Swapping residues in a minibinder against a Fido domain protein

The target is the Fido domain-containing protein from Anoxybacillus vitaminiphilus.

Target sequence: MLDHLLRFLHPLRDGNCRPFLLFERMEYISKQLKAKIIIDIDVGYSENEGYTIRKFMLDEDEQFENRYKQAALIICKELFQKLPEKIEFYSLLNGTCRVVTIAEQDYKQALQTMSWKNSFFLKQKFLVV

Starting minibinder: NKEEEELNKTFNESISLAVKQYFGIANKEGVKKAFEEKKKKLEKIIKEAKFPRTKKAAEEMLEVLEVLYKAWEEEQKKKSQ

A model of the two together, with the target as the first chain:
């Protein structure tokens, strides 16, 4: 775990990456979704003209990654007026990284999916990821 | 499962503390208290874990927390010289 973490952190100090967020809890009240969305962004860094967000995980969890992606795209679009270019999922037990490249259709799909979950599962409730 | 939920919660809190110490942006006031609280939680998980995977994960996280805290503490001592 330690060696993996240090390997993942080293480029953020010495690279072209400029972290603008470190372990920030983001909240957004969506009138469209009738929900409060809460996520933790572990790293946000700028790259060229875009940005990337990163989430550290204990182990690989595709179901969590999908939920996180959906919430993160909605929050990032609303708070930063721009989607991230990618989301990086780092698993610390095995030292793997999964990179999810983001496109505009992913945002539209996230809105549809979150609207369906809110209508079906949580009426007038907040959603936490 | 409650054991896995507690492990993930403690992981998120511990990794946040450790990375902030690594970048030197941790709040100097209360860092020792925060470290001791997370260490105590991890030690409880190690002692009470029913699953070997949970115990191993908590032990590896405790190593991360201790190593980065000691490095941070030594750096603070050098700055006071």
């Amino acid at each position: 775990m330690l060696d993996h973490l240090l390997r993942f952190l080293h480029p953020l100090r010495d690279g072209n990456c400029r972290p603008f967020l470190l372990f920030e809890r983001m909240e957004y009240i969506s009138k469209q979704l009738k929900a409060k969305i809460i996520i933790d962004i572990d790293v946000g860094y700028s790259e060229n003209e875009g940005y990337t967000i990163r989430k550290f995980m204990l182990d690989e969890d595709e179901q969590f990654e999908n939920r996180y992606k959906q919430a993160a795209l909605i929050i990032c679009k609303e708070l930063f007026q721009k989607l991230p270019e990618k989301i990086e999922f780092y698993s610390l037990l095995n030292g793997t990284c999964r990179v999810v490249t983001i496109a505009e259709q992913d945002y539209k799909q996230a809105l549809q999916t979150m609207s369906w979950k809110n209508s079906f599962f949580l009426k007038q409730k907040f959603l936490v990821v | 499962n409650k054991e896995e939920e507690e492990l993930n919660k403690t992981f998120n809190e511990s990794i946040s503390l450790a990375v902030k110490q690594y970048f030197g942006i941790a709040n100097k006031e209360g860092v020792k208290k925060a470290f001791e609280e997370k260490k105590k939680k991890l030690e409880k998980i190690i002692k009470e874990a029913k699953f070997p995977r949970t115990k191993k994960a908590a032990e590896e996280m405790l190593e991360v927390l201790e190593v980065l805290y000691k490095a941070w503490e030594e750096e603070q001592k050098k700055k006071s010289q």

Every structure and binding outcome here comes from prediction, and none has been measured.

The first round tries V64A, in the binder's third helix. Relative to the running best, for now the starting design, it probably binds worse. Val64 rests against the target's Met1 and Leu2, whereas alanine reaches only Leu2. The shorter side chain likely leaves this greasy patch underfilled, so valine stays.

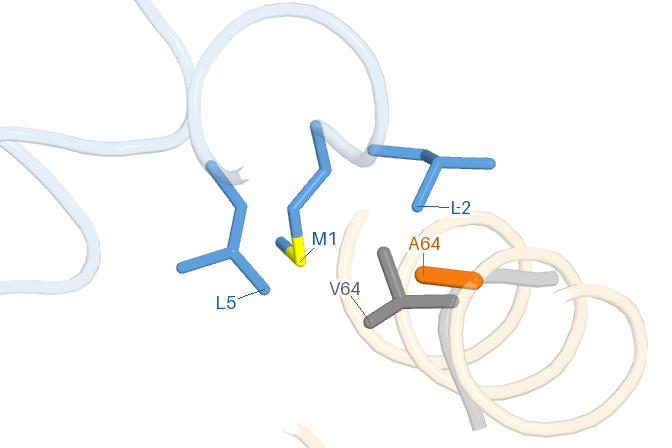
V64A beside target Met1, Leu2 and Leu5, with the old side chain gray, the new one orange and the target's residues blue. The close-ups each come from a single predicted structure, whose polar contacts are dashed; the text goes by what most predictions agree on, which may be fewer bonds.

With F23L in the first helix and M61D in the third, the binder's predicted hold on the target loosens sharply. Binder Phe23 lies against the target's Leu9, Leu12, Arg13 and Leu22, and binder Met61 against its Met1. The variant cannot be placed reliably. A smaller side chain or a charge beside methionine could be responsible, and neither swap is kept.

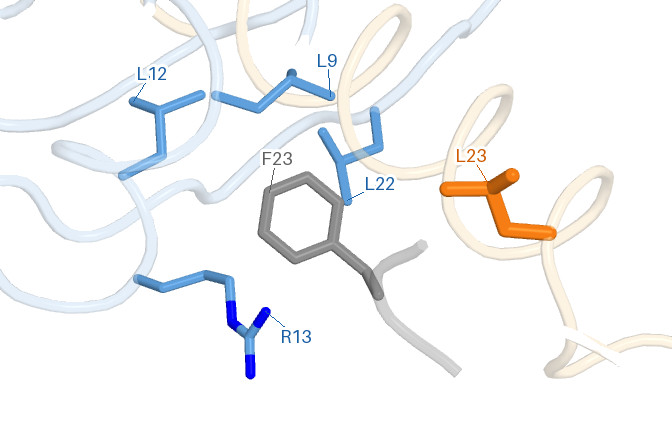
F23L, laid onto the earlier design's pose, with target Leu9, Leu12, Arg13 and Leu22.

S16E and V19Q, both in the first helix, are expected to weaken the complex. Glutamate touches the target's Phe23, as serine did. Glutamine keeps valine's contact with target Leu9 but trades target Phe23 for Phe56, while binder Ile15 loses target Leu5 and Phe23. Long polar side chains may suit this nonpolar surface poorly, and the pair is dropped.

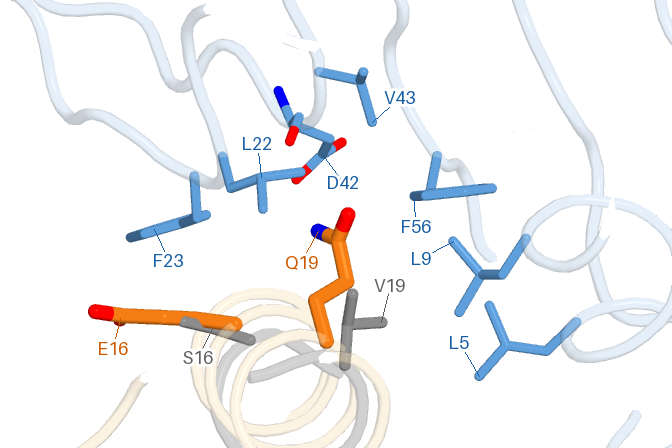
V19Q and S16E near target Leu5, Leu9, Phe23 and Phe56.

All told, the K28P variant is predicted to bind the target about as well as the running best. Neither lysine nor proline in this binder loop makes lasting contact with the target, which may explain the tolerance. Lysine remains.

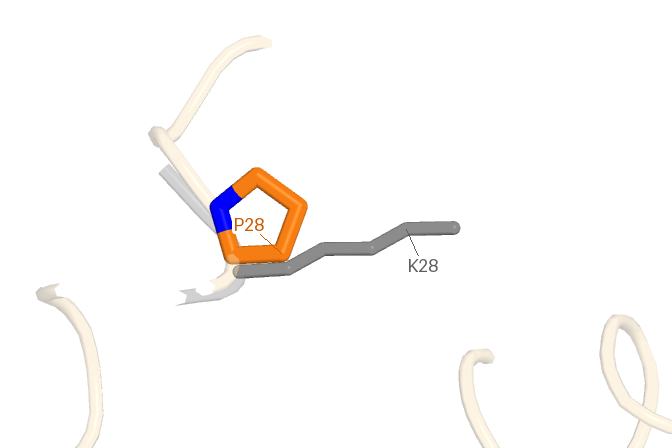
K28P, with no target residue close enough to draw.

If Y22E and V67I are tested together, the prediction is that they come out far behind the running best. Tyr22, in the binder's first helix, covers target Leu6, Leu9 and Arg13 and hydrogen bonds to that arginine. Glutamate forms a salt bridge with it but gives up the nonpolar contacts. In the third helix, isoleucine meets target Leu2 as valine did. Binder Glu60 also loses its hydrogen bond to target Met1. The salt bridge seems insufficient to offset these losses, and both swaps are discarded.

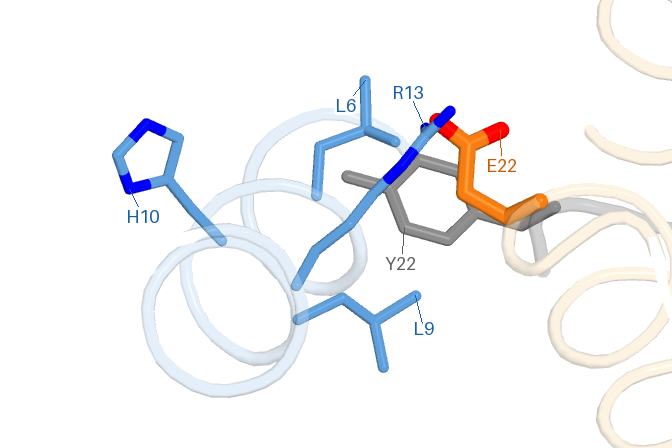
Y22E with target Leu6, Leu9, His10 and Arg13.

For the binder carrying F11H and L68A, the modelled association is strongly disfavored relative to the running best. Phe11, in the binder's first helix, nestles among target Phe56, Met57, Leu58 and Leu92, while Leu68, in the third, only grazes target Leu5 and Leu6. No dependable arrangement emerges for the variant. Polar histidine is a plausible misfit in that cluster, but the alanine may contribute too. Neither goes forward.

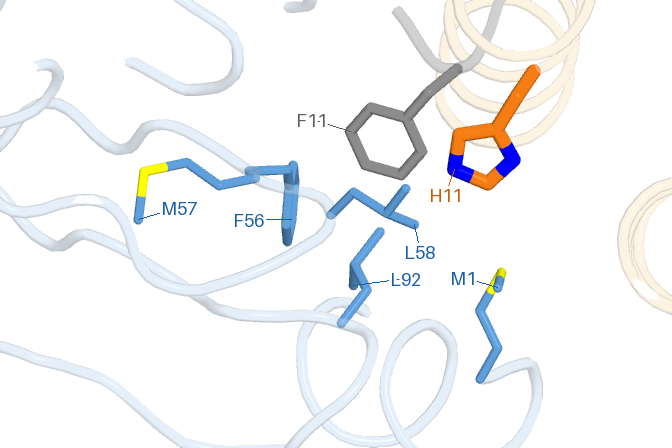
F11H with target Phe56, Met57, Leu58 and Leu92.

Relative to the running best, the L7V and K20E variant probably binds much worse. In the binder's first helix, Leu7 reaches target Leu58 and Lys20 brushes target Leu22 and Phe23. Neither replacement holds a contact, and binder Ala57 parts from target Leu93. Shorter reach, reversed charge or both could explain the drop, so the original residues stay.

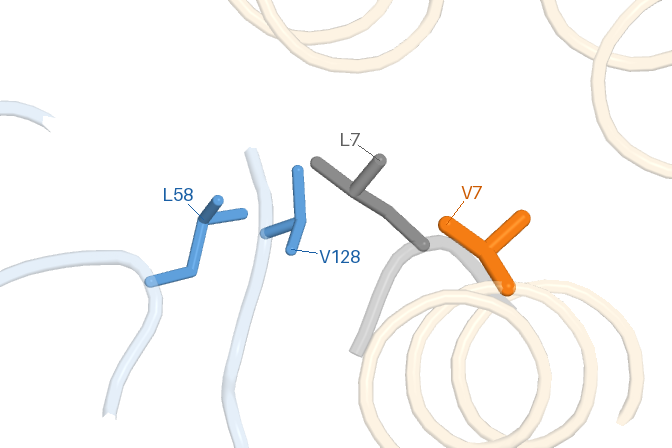
L7V with target Leu58 and Val128.

With E60V, the computed hold on the target loosens greatly. Glu60, in the binder's third helix, lies against target Met1 and hydrogen bonds to its backbone. Valine's side chain cannot make that bond, and the variant's position on the target becomes uncertain. This lone swap suggests that the polar contact helps anchor the helix, though valine is also a poorer helix former. Glutamate is retained.

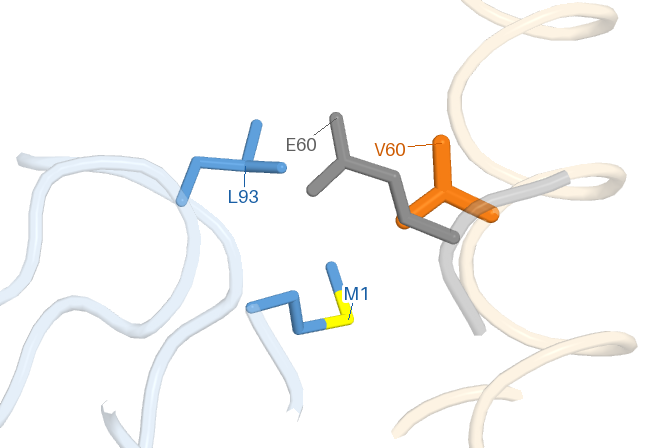
E60V with target Met1 and Leu93.

I15R and S16L, neighbors in the first helix, are expected to weaken the complex severely. Binder Ile15 fits among target Leu5, Phe23 and Leu92, and binder Ser16 adjoins that same phenylalanine. The prediction finds no convincing placement for the variant. Arginine would bring charge into an oily site and leucine could crowd it, but their effects cannot be separated. Both are set aside.

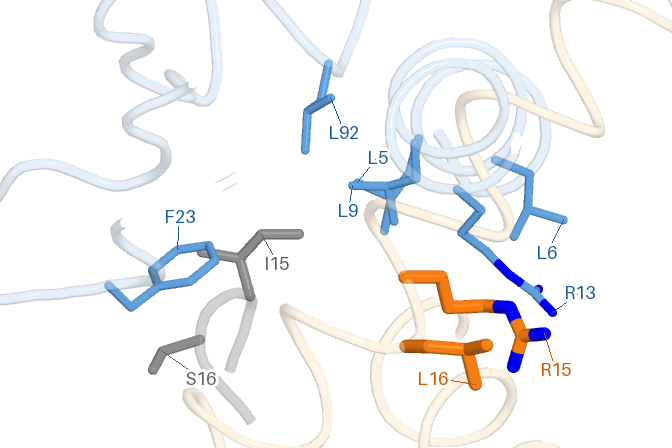
I15R and S16L, laid onto the earlier design's pose, with target Leu5, Leu9, Phe23 and Leu92.

All told, the L68I variant is predicted to bind the target more strongly. Where leucine in the third helix skimmed target Leu5 and Leu6, isoleucine settles against target Leu2. The two are equal in size, so the different branching presumably improves the fit. This variant becomes the running best.

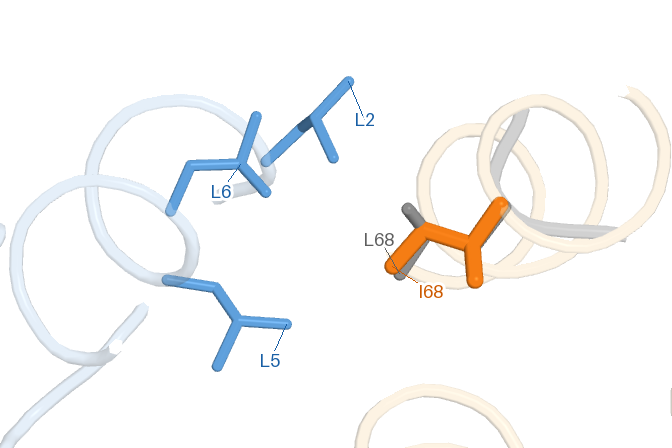
L68I with target Leu2, Leu5 and Leu6.

If E13Q is tested, it should come out about level with the new running best, according to the prediction. This position in the binder's first helix has no persistent target partner with either residue, so its charge appears to matter little. The swap is not adopted.

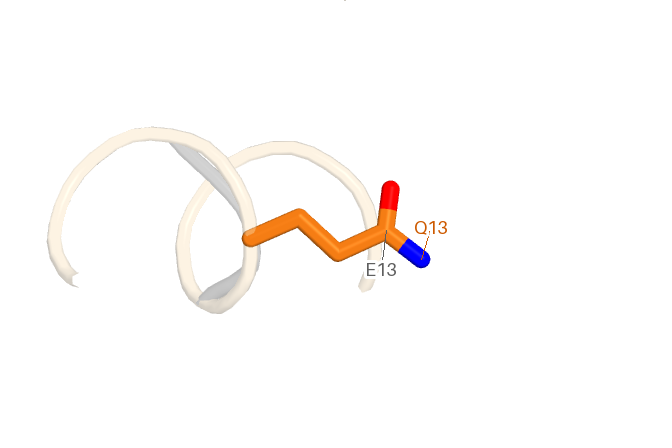
E13Q, with no target residue near enough to show.

For the binder carrying V67I, this time as the only swap, the computed association is disfavored relative to the running best. Both valine and isoleucine touch target Leu2, so the contacts do not explain the decline. Valine stays, and this swap may have contributed to the earlier loss alongside Y22E.

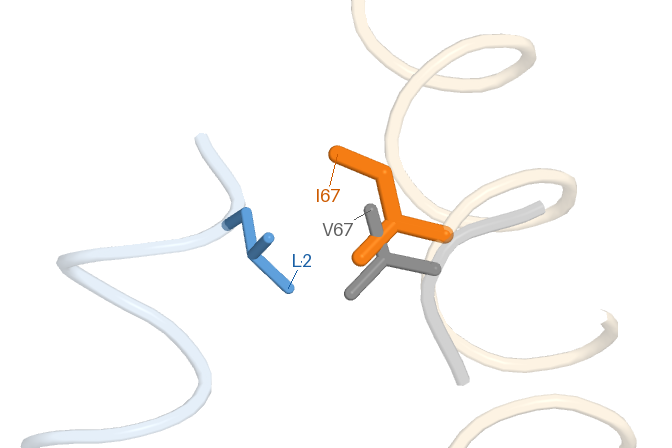
V67I beside target Leu2.

Relative to the running best, the F23V and R53Q variant probably binds far worse. Valine only brushes target Leu12 and Leu22, giving up the ring's contacts with target Leu9 and Arg13. In the third helix, binder Arg53 forms a salt bridge with target Asp59, while glutamine finds no regular partner. Either loss could be costly, and the pair is rejected.

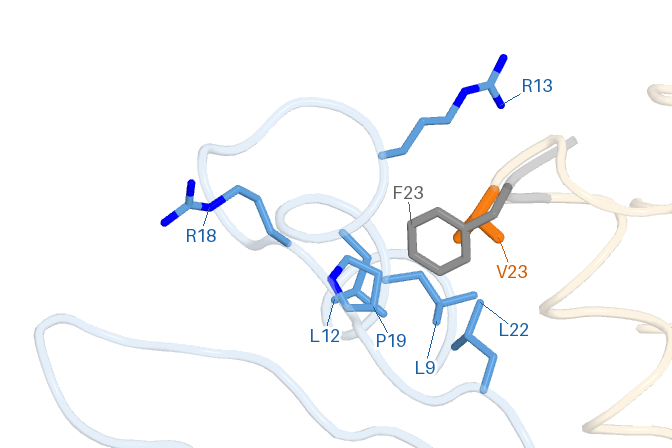
F23V with target Leu9, Leu12, Arg13 and Leu22.

With Y22Q and V64I, the predicted hold loosens markedly. Glutamine hydrogen bonds to target Arg13 and still touches target Leu9, but loses Leu6. Isoleucine adds target Leu5 to valine's contacts. Elsewhere, binder Asn12 gains a hydrogen bond to target Lys55, while binder Glu60 loses its bond to target Met1. As with Y22E, polar contacts may substitute poorly for the ring, though neither tyrosine swap is tried alone. The running best stands.

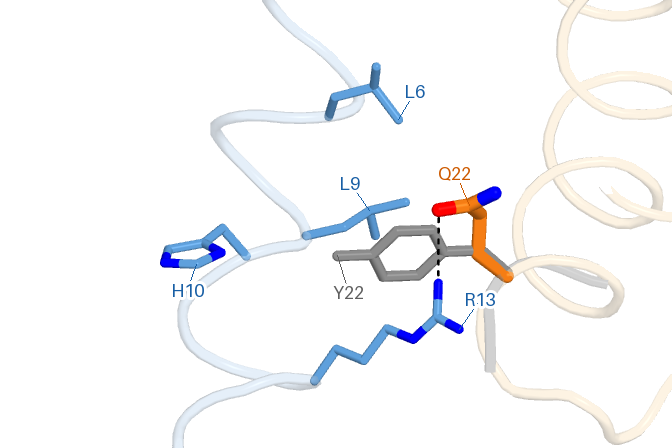
Y22Q with target Leu6, Leu9, His10 and Arg13.

I25V and G30K, both in a binder loop, are expected to strengthen the complex. Ile25 leans on target Leu22, whereas valine only lightly meets it and target Arg18. Neither glycine nor lysine at position 30 stays in contact with the target. The contacts offer no clear reason for the gain, and neither swap can be credited alone. Both join L68I in the running best.

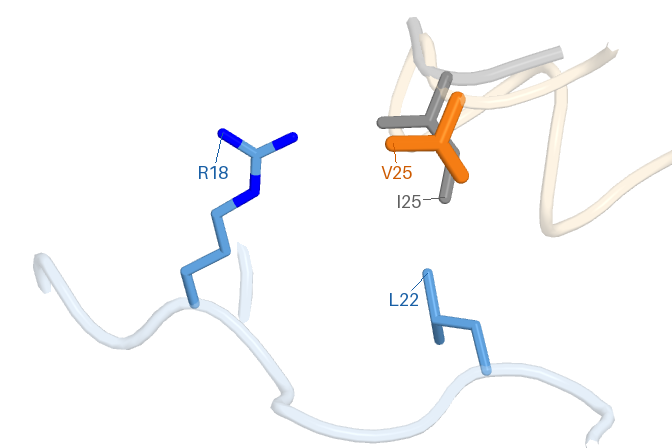
I25V with target Arg18 and Leu22.

All told, the F23L and S80A variant is predicted to bind about the same as the running best. Leucine keeps target Leu12, Arg13 and Leu22 but lets go of Leu9 and Pro19. Position 80, at the end of the binder's third helix, engages the target with neither residue. This tolerance points to M61D as the likelier cause of the second round's drop, although the surrounding design has since changed. Neither swap is carried forward.

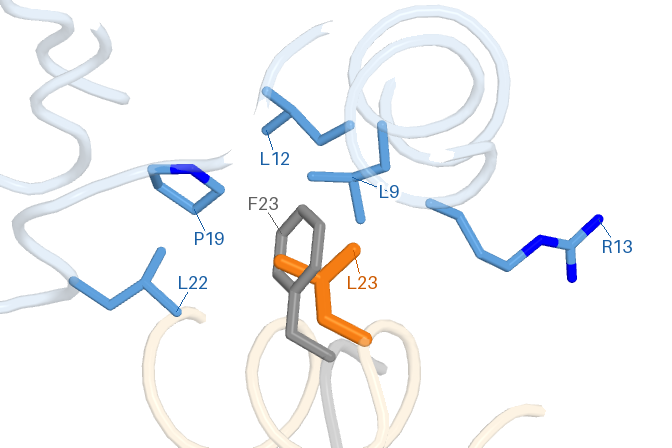
F23L with target Leu9, Leu12, Arg13, Pro19 and Leu22.

The best design overall carries I25V, G30K and L68I, and is predicted to bind better than the start. In its confidently modelled interface, binder Glu63, Val64 and Val67 meet target Leu2, but Ile68 no longer clearly does, so the explanation for its benefit remains tentative.

Final minibinder: NKEEEELNKTFNESISLAVKQYFGVANKEKVKKAFEEKKKKLEKIIKEAKFPRTKKAAEEMLEVLEVIYKAWEEEQKKKSQ

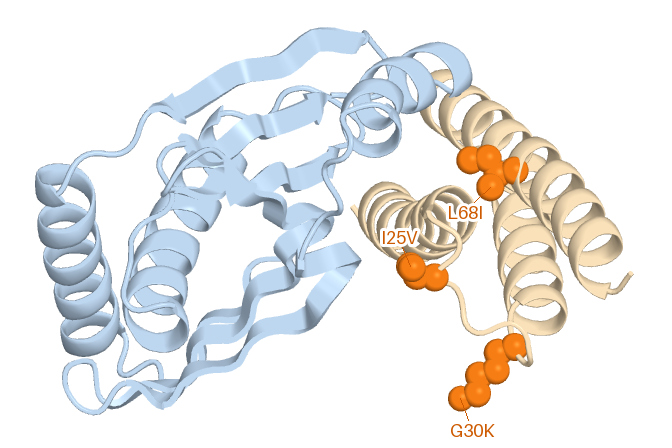
The whole final complex, with the target pale blue, the binder pale orange and the side chains that differ from the start as orange spheres.

Against this target, the predictions favor a well-fitted nonpolar face with a few polar anchors. On the binder's first helix, that means Leu7 and Phe11 at the target's Leu58 patch, Ile15 and Val19 around target Phe23 with a small residue at 16, and Tyr22 across target Leu6, Leu9 and Arg13. Binder position 23 appears to need a large hydrophobic residue, either phenylalanine or leucine.

On the binder's third helix, the predictions favor Glu60 bonding to the backbone of target Met1, Met61 beside it, valines at 64 and 67, isoleucine at 68, and Arg53 paired with target Asp59. The binder's loop does better with Val25 and Lys30 together. Many of these preferences rest on paired swaps, with the most direct evidence at 60, 64, 67 and 68. The changes the predictions argue against are putting charged or polar residues into the nonpolar patches, shortening side chains until they lose their partners, and giving up Glu60's hydrogen bond.